# Designing an antibody against RelE

The target is RelE, an addiction module toxin from Lactobacillaceae. The site combines helices, a strand and loops rich in aspartate.

Target sequence: MYAVKYEPQFKKDYKKFKKDHPELIKDFKNTVNQLVNKGKVGDGYDLHPLDKRGGNCSGHFDYHLSDGKVDVVVIYKPHKTNPIIRLVRIGNHGDLFEGKETY

Starting antibody Fv: VH: EVQLVESGGGLVQPGGSLRLSCAASGFTFSNFVMNWVRQAPGKGLEWVSYISRLSSLIYYADSVKGRFTISRDNAKNSLYLQMNSLRAEDTAVYYCARLVRRRHGPEEGLVFDYWGQGTLVTVSS VL: DIVMTQSPLSLPVTPGEPASISCRSSQSLLNSNGNNLLDWYLQKPGQSPQLLIYLVSYRASGVPDRFSGSGSGTDFTLKISRVEAEDVGVYYCMQSLELFTFGQGTRLEIK

A model of the two together, with the target as the first chain:
């Protein structure tokens, strides 16, 4: 079992996400359950490590909550040694990456 | 081993209805976006419909909107296509297809990595 | 809607010779991240389609290196450097920028 922590920016992102995509709220909650139980999302979500994020913050990952016309990405960071996962961001590529695959 | 097996095809008159099924095995079905793609005899491929993992997003080709309904039952590892008001131009082999994201470095895109063997629907008087 | 146009529609080839198939889209397939969302599928006789090339130029697992893809924007090409008997079938390009649209297909035959 993993503890899931929410960063302050994630809480802000989540308010916008709920407004823009209420139809995906249960999909998001389902992925959180997978993170709690397994420490990662399942094989169909195409887990992707992000580029280097500085110092001992390595290990950021993204997954797509949706595939196709709707663009919703979740960024998370597992702790190196403890069963802890930090949810960092949620939103579309433009809002999260400013048009680049960097965080 | 990933398997997709379509069933429910057959001969039906114009205006009739038919329900297709696709049985999935060898993977966690509920984690994958699923699609229907059809191929009229001697013709090319046409995407028909898309359903997200938990049915939160559903899309249709314009040619079938209002007549076809895609659904899934994740507890049964099954995908469905309800086809109503069938027309002669709906005559095709119908494929169940699994959608995945492929990556190469920073590049990514969506592809159909596994297809069933198809089920034939014939709409004829 | 994005229209995908292939040429030729029929391609008879002598074994051992090269083959080239063109795919043109009615609008650019470049997405906001700079990726061209163009893929190639092969349907061998009596079989379901299979992924051949993704993201213009990357071979799917198990695809021989005699297959190569190129292009950008609206113009894309699939090449087979030396056609073998097992390469017969119908080749489809597909755009995935806005849902999915296939080209009409190119039937490759041994003459």
């Amino acid at each position: 079992m993993y503890a899931v922590k929410y960063e302050p920016q994630f809480k802000k992102d989540y308010k916008k996400f709920k407004k823009d995509h209420p139809e995906l709220i249960k999909d998001f909650k389902n992925t959180v359950n997978q993170l709690v139980n397994k420490g990662k999302v399942g094989d169909g979500y195409d887990l992707h490590p992000l580029d280097k994020r500085g110092g001992n913050c390595s290990g950021h990952f993204d997954y797509h909550l949706s595939d196709g016309k709707v663009d919703v990405v979740v960024i998370y960071k597992p702790h190196k040694t403890n069963p802890i996962i930090r949810l960092v961001r949620i939103g579309n590529h433009g809002d999260l990456f400013e048009g680049k695959e960097t965080y | 081993e990933v398997q997709l097996v379509e069933s429910g095809g057959g001969l039906v008159q114009p205006g009739g209805s038919l329900r297709l099924s696709c049985a999935a095995s060898g993977f966690t079905f509920s984690n994958f976006v699923m699609n229907w793609v059809r191929q009229a005899p001697g013709k090319g491929l046409e995407w028909v419909s898309y359903i997200s993992r938990l049915s939160s997003l559903i899309y249709y080709a314009d040619s079938v909107k209002g007549r076809f309904t895609i659904s899934r039952d994740n507890a049964k590892n099954s995908l469905y296509l309800q086809m109503n008001s069938l027309r002669a131009e709906d005559t095709a082999v119908y494929y169940c297809a699994r959608l995945v994201r492929r990556r190469h470095g920073p590049e990514e895109g969506l592809v159909f990595d596994y297809w069933g063997q198809g089920t034939l629907v014939t709409v004829s008087s | 809607d994005i229209v995908m146009t292939q040429s030729p529609l029929s391609l008879p080839v002598t074994p051992g010779e090269p083959a080239s198939i063109s795919c043109r889209s009615s609008q650019s397939l470049l997405n906001s991240n700079g990726n061209n969302l163009l893929d190639w599928y092969l349907q061998k006789p009596g079989q379901s389609p299979q992924l051949l090339i993704y993201l213009v130029s990357y071979r799917a697992s198990g695809v021989p290196d005699r297959f190569s893809g190129s292009g950008s924007g609206t113009d894309f090409t699939l090449k087979i450097s030396r056609v073998e008997a097992e390469d017969v079938g119908v080749y489809y390009c597909m755009q995935s920028l806005e849902l999915f649209t296939f080209g009409q297909g190119t039937r490759l035959e041994i003459k």

Every structure and binding effect here comes from calculation, not measurement. Binder residues are marked HC (heavy chain) or LC (light chain) and numbered sequentially along each chain; unmarked residues are the target's. Each step is made from, and compared with, the best design so far.

## The heavy-chain loops around Asp46 and Asp67

Problem 1. What follows from asparagine in place of HC Arg101 and threonine in place of HC Glu108?

Solution. The predicted effect is strongly negative. Both original residues hydrogen-bond to His64, and the arginine also forms a salt bridge with Asp67. Shorter side chains may not reach, but the variant has no reliable pose to confirm this.

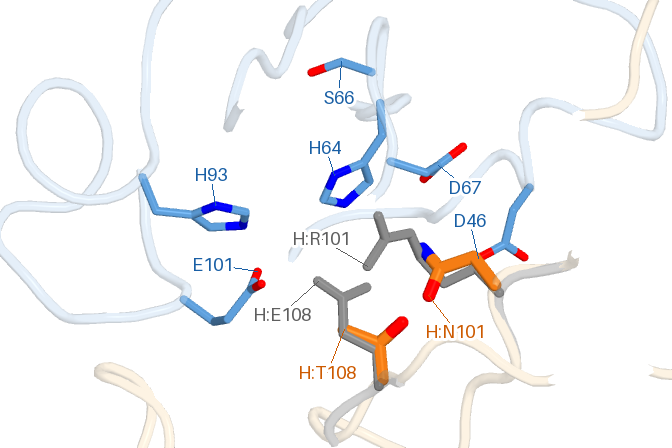
Asparagine in place of HC Arg101 and threonine in place of HC Glu108, overlaid on the earlier pose near Asp46, His64 and Asp67, with old side chains gray, new ones orange and target residues blue. In every panel, a dashed line is a polar contact in that particular model; only those that persist from model to model count as bonds in the text.

Problem 2. How does isoleucine fare in place of both HC Asn31 and LC Asn33?

Solution. The calculation heavily disfavors it. HC Asn31 hydrogen-bonds to Gln34, which an isoleucine side chain cannot do, while LC Asn33 only grazes His93. The new contacts are uncertain.

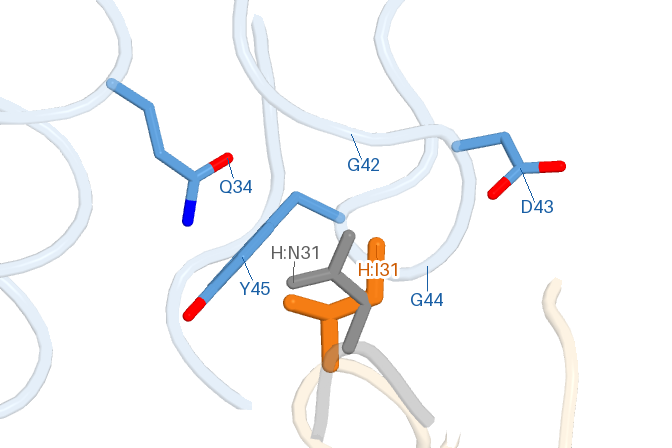
Isoleucine in place of HC Asn31, near Gln34 and Tyr45.

Problem 3. What about isoleucine in place of HC Asn31, asparagine in place of HC Tyr59 and lysine in place of HC Glu108?

Solution. These are predicted to diminish binding sharply. Lysine might suit nearby Asp46, but the Gln34 bond and the ring against Lys69 are sacrificed. No dependable pose emerges.

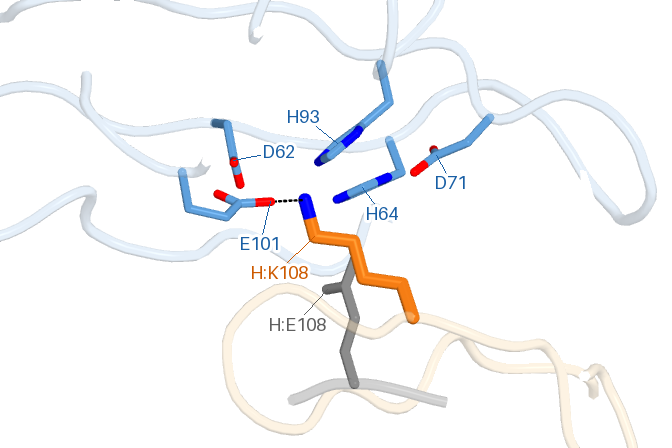
Lysine in place of HC Glu108, near Asp62, His64 and Asp71.

Problem 4. What happens with threonine in place of HC Val33 and lysine in place of HC Arg53?

Solution. The pair is superior by the score and is carried forward. Where valine only brushed Asp67, threonine's hydroxyl hydrogen-bonds to it. Lysine keeps the Asp67 salt bridge, Gly44 backbone bond and Tyr45 packing, and adds packing on Gly44. These gains may outweigh losses elsewhere, including HC Arg103's bridge to Asp62.

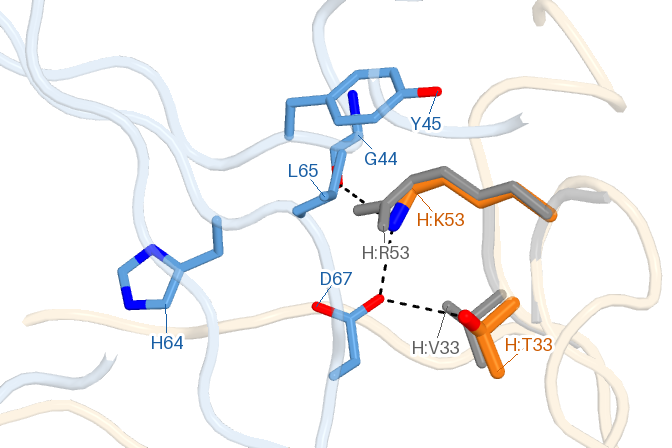
Lysine in place of HC Arg53 and threonine in place of HC Val33, near Gly44, Tyr45 and Asp67.

Problem 5. How does the design respond to tryptophan in place of HC Tyr59 and serine in place of HC Leu99?

Solution. It is far inferior by the score. The tyrosine rests on Lys69, whereas the leucine scarcely meets Asp67. A bigger ring may fit poorly, or the leucine may support its loop; the pose is too uncertain to tell.

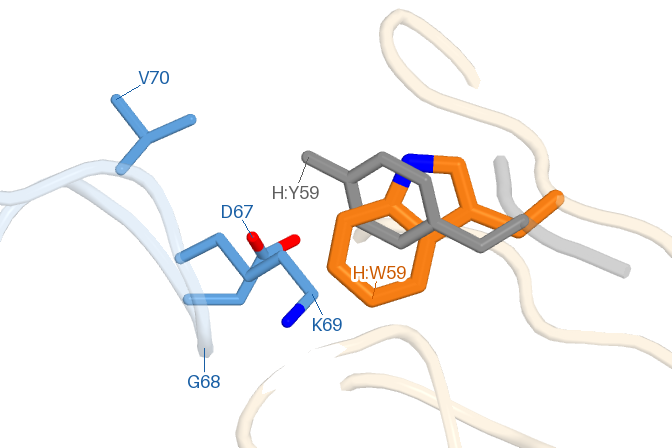
Tryptophan in place of HC Tyr59, near Lys69 and Val70.

Problem 6. What comes of glutamine in place of HC Arg101 and valine in place of LC Leu99?

Solution. The predicted effect is severely negative, with no trustworthy pose. The arginine now bridges Asp46 and Asp67, and glutamine has neither its reach nor its charge. The leucine's contact with Lys69 is marginal.

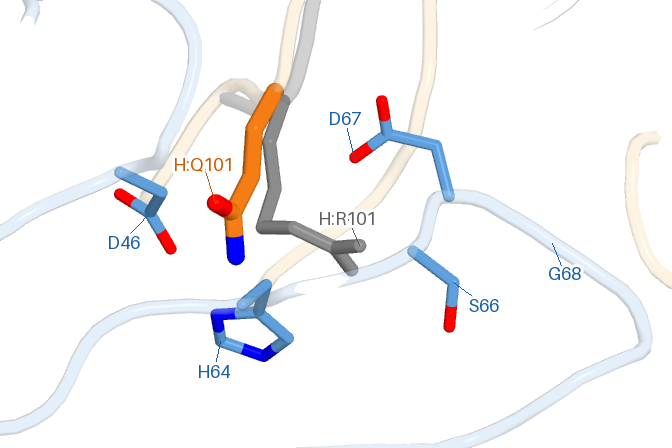
Glutamine in place of HC Arg101, overlaid on the earlier pose near Asp46, His64 and Asp67.

Problem 7. What about histidine in place of HC Ser56 and serine in place of HC Arg103?

Solution. The calculation strongly disfavors them. HC Ser56 hydrogen-bonds to Asp27 and the Glu23 backbone, while HC Arg103 bridges Asp46 and bonds to His48. Two polar anchors are probably disturbed, though the complex cannot be placed confidently.

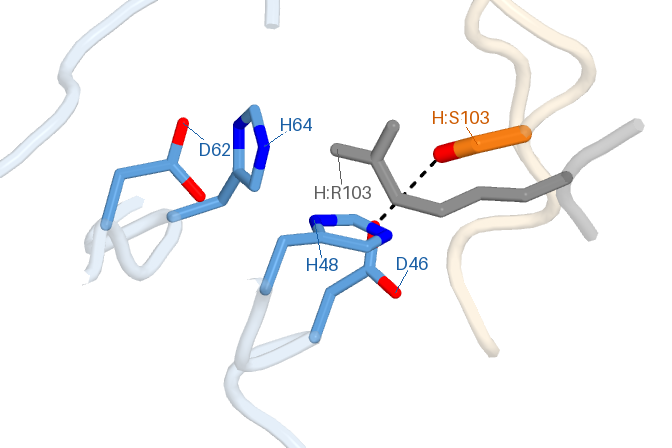
Serine in place of HC Arg103, near Asp46 and His48.

Problem 8. How do lysine in place of HC Asn31 and histidine in place of HC Arg101 perform?

Solution. They are predicted to diminish binding greatly. The asparagine now only skims the target, so suspicion falls on losing arginine's long reach to Asp46 and Asp67. No firm pose settles the matter.

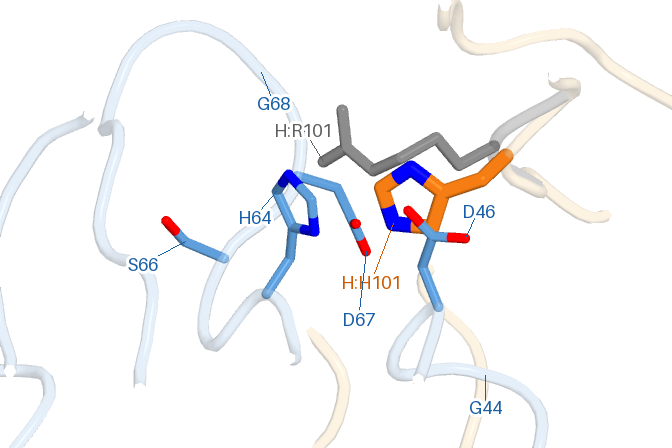
Histidine in place of HC Arg101, overlaid on the earlier pose near Asp46, His64 and Asp67.

Problem 9. What follows from isoleucine in place of HC Tyr59, serine in place of HC Leu99 and lysine in place of HC Arg103?

Solution. The variant is much inferior by the score, and its pose is unresolved. Lysine retains charge for Asp46 but lacks arginine's flat, multi-donor tip beside His48. Losing the ring on Lys69, or the leucine, could matter equally.

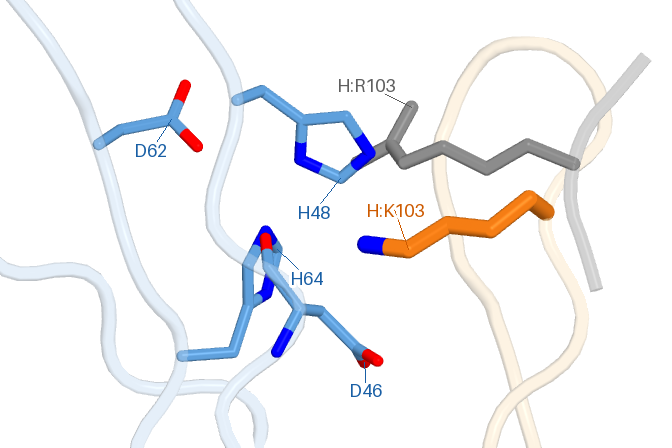
Lysine in place of HC Arg103, near Asp46 and His48.

## The Gly44 region and the edges of the site

Problem 10. What happens with phenylalanine in place of HC Lys53 and histidine in place of HC Tyr59?

Solution. The predicted effect is strongly negative. Phenylalanine still packs on Tyr45 but loses the Gly44 bond and Asp67 bridge, while histidine makes no lasting contact with Lys69. HC Arg101 also loses its Asp46 bridge. Packing alone apparently cannot replace these interactions.

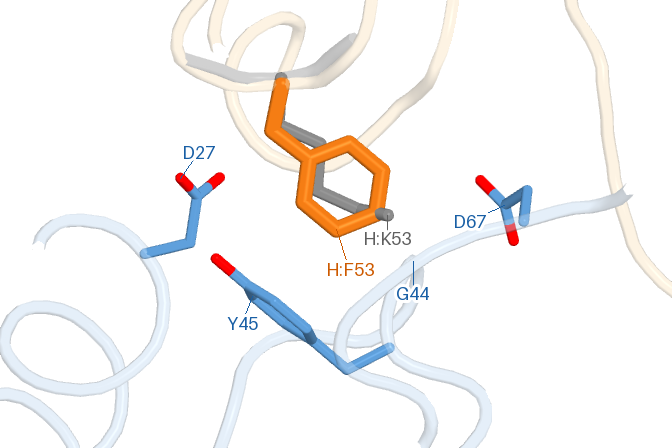
Phenylalanine in place of HC Lys53, near Gly44, Tyr45 and Asp67.

Problem 11. What about aspartate in place of HC Asn31, tryptophan in place of HC Phe32 and serine in place of HC Glu108?

Solution. The calculation favors this trio, which is kept. Aspartate settles against Tyr45, and tryptophan covers Asp43 and Gly44 as phenylalanine did. Serine gives up the His64 bond but removes a negative charge beside Asp46, plausibly easing repulsion. HC Arg101 gains a bridge to Asp71 while losing a Ser66 backbone bond, and HC Thr33 loses its Asp67 bond. No single edit can claim the benefit.

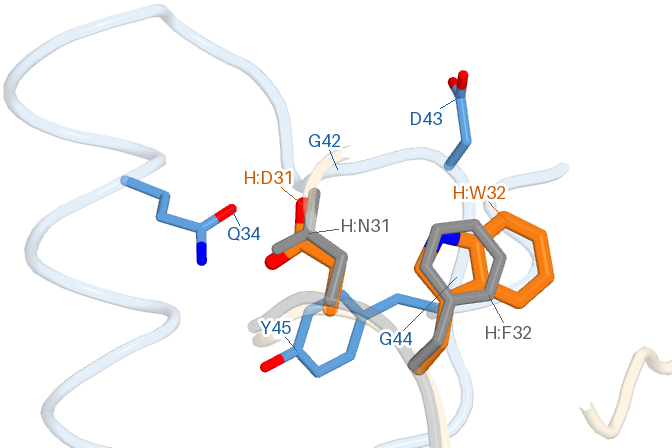
Aspartate in place of HC Asn31 and tryptophan in place of HC Phe32, near Asp43, Gly44 and Tyr45.

Problem 12. How do tyrosine in place of HC Leu57, aspartate in place of HC Gly105 and glycine in place of HC Pro106 fare?

Solution. They are predicted to diminish binding substantially. Tyrosine keeps leucine's packing on Glu23, Leu24 and Val70, adding Ser66 packing and a Glu23 hydrogen bond. Aspartate makes no stable contact, and glycine loses proline's packing on target Tyr103. The contacts do not explain so large a drop.

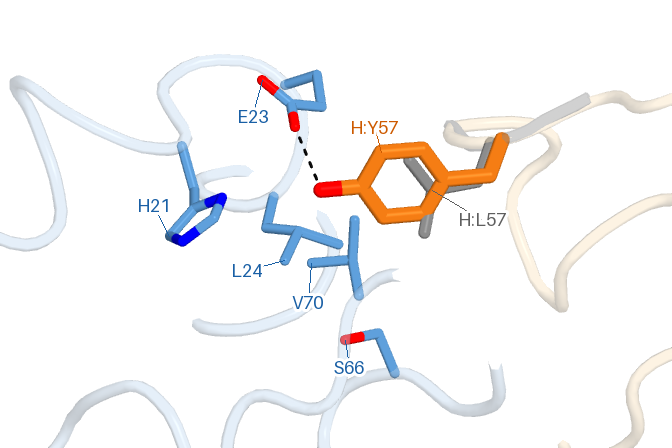
Tyrosine in place of HC Leu57, near Glu23, Leu24 and Val70.

Problem 13. What comes of glycine in place of HC Pro106 and lysine in place of LC Glu98?

Solution. The predicted effect is positive, and both edits are retained. The Tyr103 contact disappears and neither new residue steadily touches the target, so contacts offer no explanation. Loop flexibility or a more positive charge facing an acidic site might help.

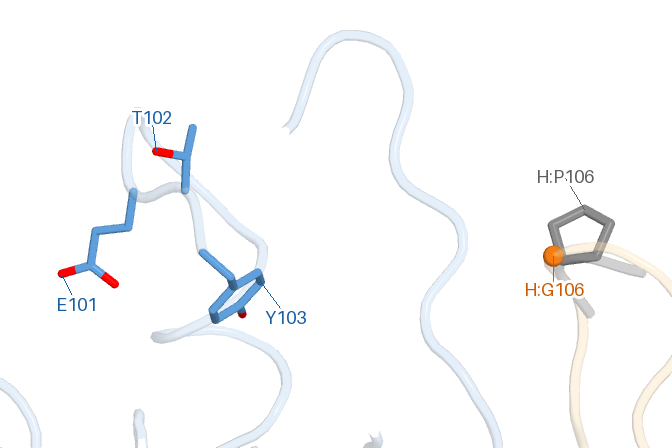
Glycine in place of HC Pro106, near target Thr102 and Tyr103.

## The contacts from His64 to His93

Problem 14. What follows from tryptophan in place of HC Arg101 and glutamine in place of LC Asn33?

Solution. The result is about level by the score, so neither is adopted. Tryptophan loses three salt bridges but packs on Asp46, His64 and Asp67 and hydrogen-bonds to Asp67. The longer glutamine bonds to His93, while HC Asp31 and HC Thr33 gain bonds to Gln34 and Asp67. These gains seem to offset the lost charge.

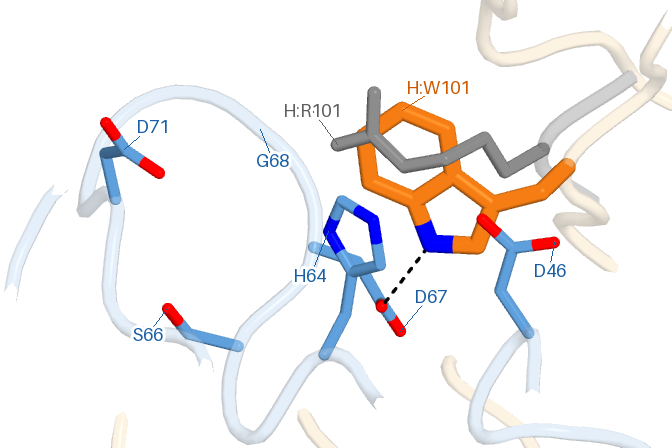
Tryptophan in place of HC Arg101, near Asp46, His64, Asp67 and Asp71.

Problem 15. What about tyrosine in place of HC Ser56, glutamate in place of HC Tyr59 and phenylalanine in place of HC Leu110?

Solution. The calculation heavily disfavors the set and gives no convincing pose. Rings may crowd the spots where serine bonds to Asp27 and leucine meets Asp67. Glutamate could pair with Lys69 but forfeits tyrosine's packing.

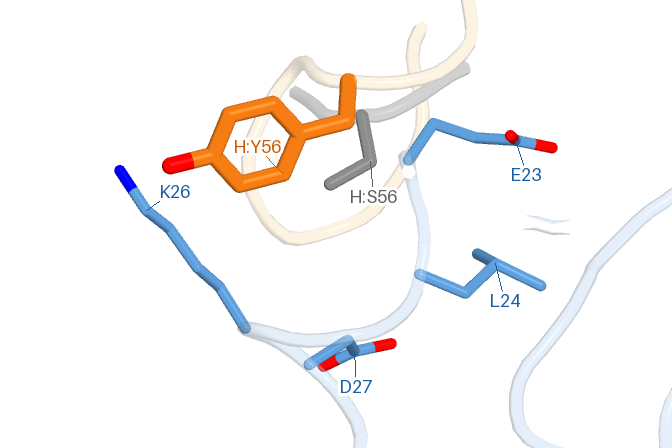
Tyrosine in place of HC Ser56, near Glu23 and Asp27.

Problem 16. How does tryptophan in place of HC Arg101 perform with valine in place of LC Leu30?

Solution. The predicted effect is neutral, and the pair is set aside. Tryptophan repeats its step 14 contacts, while neither leucine nor valine holds the target. Given the asparagine, glutamine and histidine variants, HC position 101 may need size more than charge.

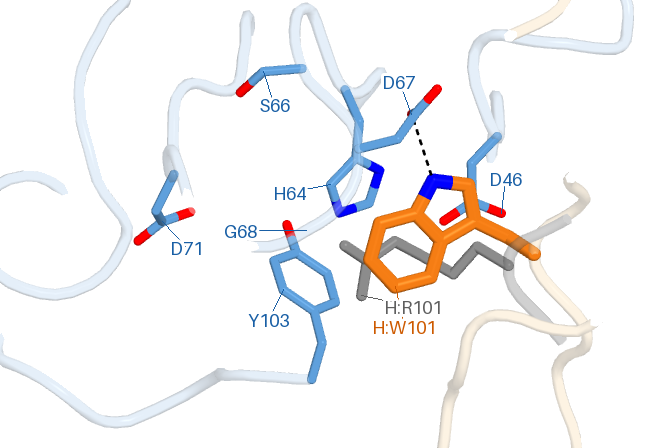
Tryptophan in place of HC Arg101, near Asp46, His64, Asp67 and Tyr103.

Problem 17. What happens with arginine in place of HC Glu107 and glutamine in place of LC Asn33?

Solution. Predicted binding is essentially unchanged, leaving the best design so far in place. Glutamine packs on His93 and HC Arg101 gains a His64 bond, but the new arginine, like the glutamate, finds no partner. Extra positive charge evidently does not guarantee a gain.

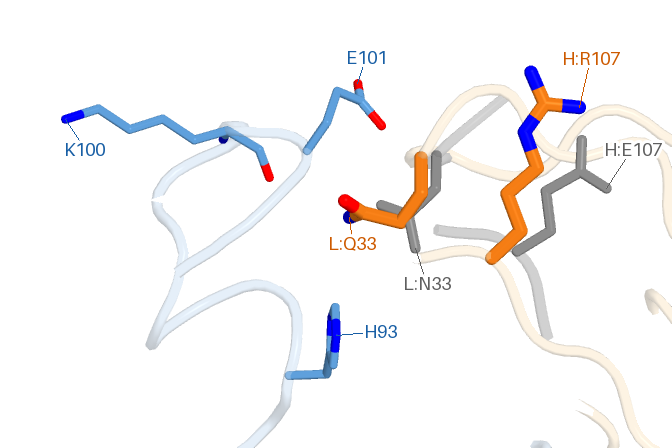
Glutamine in place of LC Asn33 and arginine in place of HC Glu107, near target His93 and Glu101.

Problem 18. What comes of tyrosine in place of HC Lys53 and lysine in place of LC Leu99?

Solution. The design is far inferior by the score, with no credible pose. Tyrosine cannot form the Asp67 salt bridge, and the new lysine may repel Lys69, against which leucine packed.

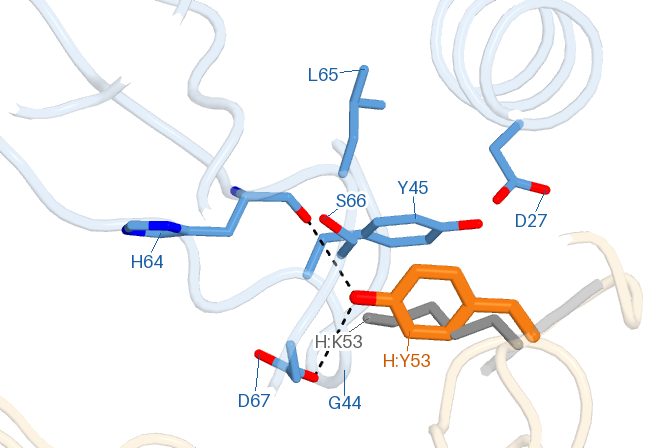
Tyrosine in place of HC Lys53, near Gly44, Tyr45 and Asp67.

## The whole interface

The best design overall comes from step 13 and combines the edits of steps 4, 11 and 13. It is far superior to the start by the score, with a confidently predicted interface.

Final sequence: VH: EVQLVESGGGLVQPGGSLRLSCAASGFTFSDWTMNWVRQAPGKGLEWVSYISKLSSLIYYADSVKGRFTISRDNAKNSLYLQMNSLRAEDTAVYYCARLVRRRHGGESGLVFDYWGQGTLVTVSS VL: DIVMTQSPLSLPVTPGEPASISCRSSQSLLNSNGNNLLDWYLQKPGQSPQLLIYLVSYRASGVPDRFSGSGSGTDFTLKISRVEAEDVGVYYCMQSLKLFTFGQGTRLEIK

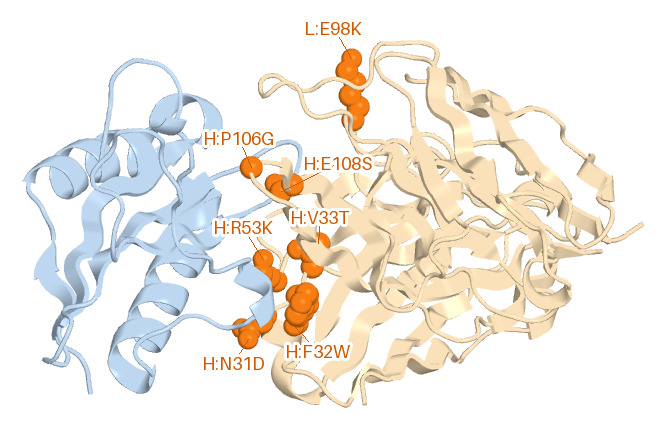
The final complex, with the target pale blue, the binder pale orange and side chains that differ from the start as orange spheres.

Because edits came in groups, preferences at single positions remain inferences. The predictions favor positive side chains facing the target's aspartates: HC Lys53 at Asp67, HC Arg103 at Asp46 and His48, and HC Arg101 among Asp46, Asp67 and Asp71, where a large tryptophan is also tolerated.

Around this core, they favor aromatic HC Trp32 over Asp43 and Gly44, HC Asp31 against Tyr45, and small, polar HC Ser56 at Asp27. HC Tyr50 bonds to the Asp67 backbone, and HC Tyr59 and LC Leu99 pack on Lys69. Leucines at HC positions 54, 57 and 110 supply packing at Lys26, Val70 and Asp67, respectively.

The predictions argue against rings at HC positions 53 and 56, shorter polar residues at HC position 101, replacing HC Tyr59 or HC Arg103, and, more tentatively, keeping a negative charge beside Asp46.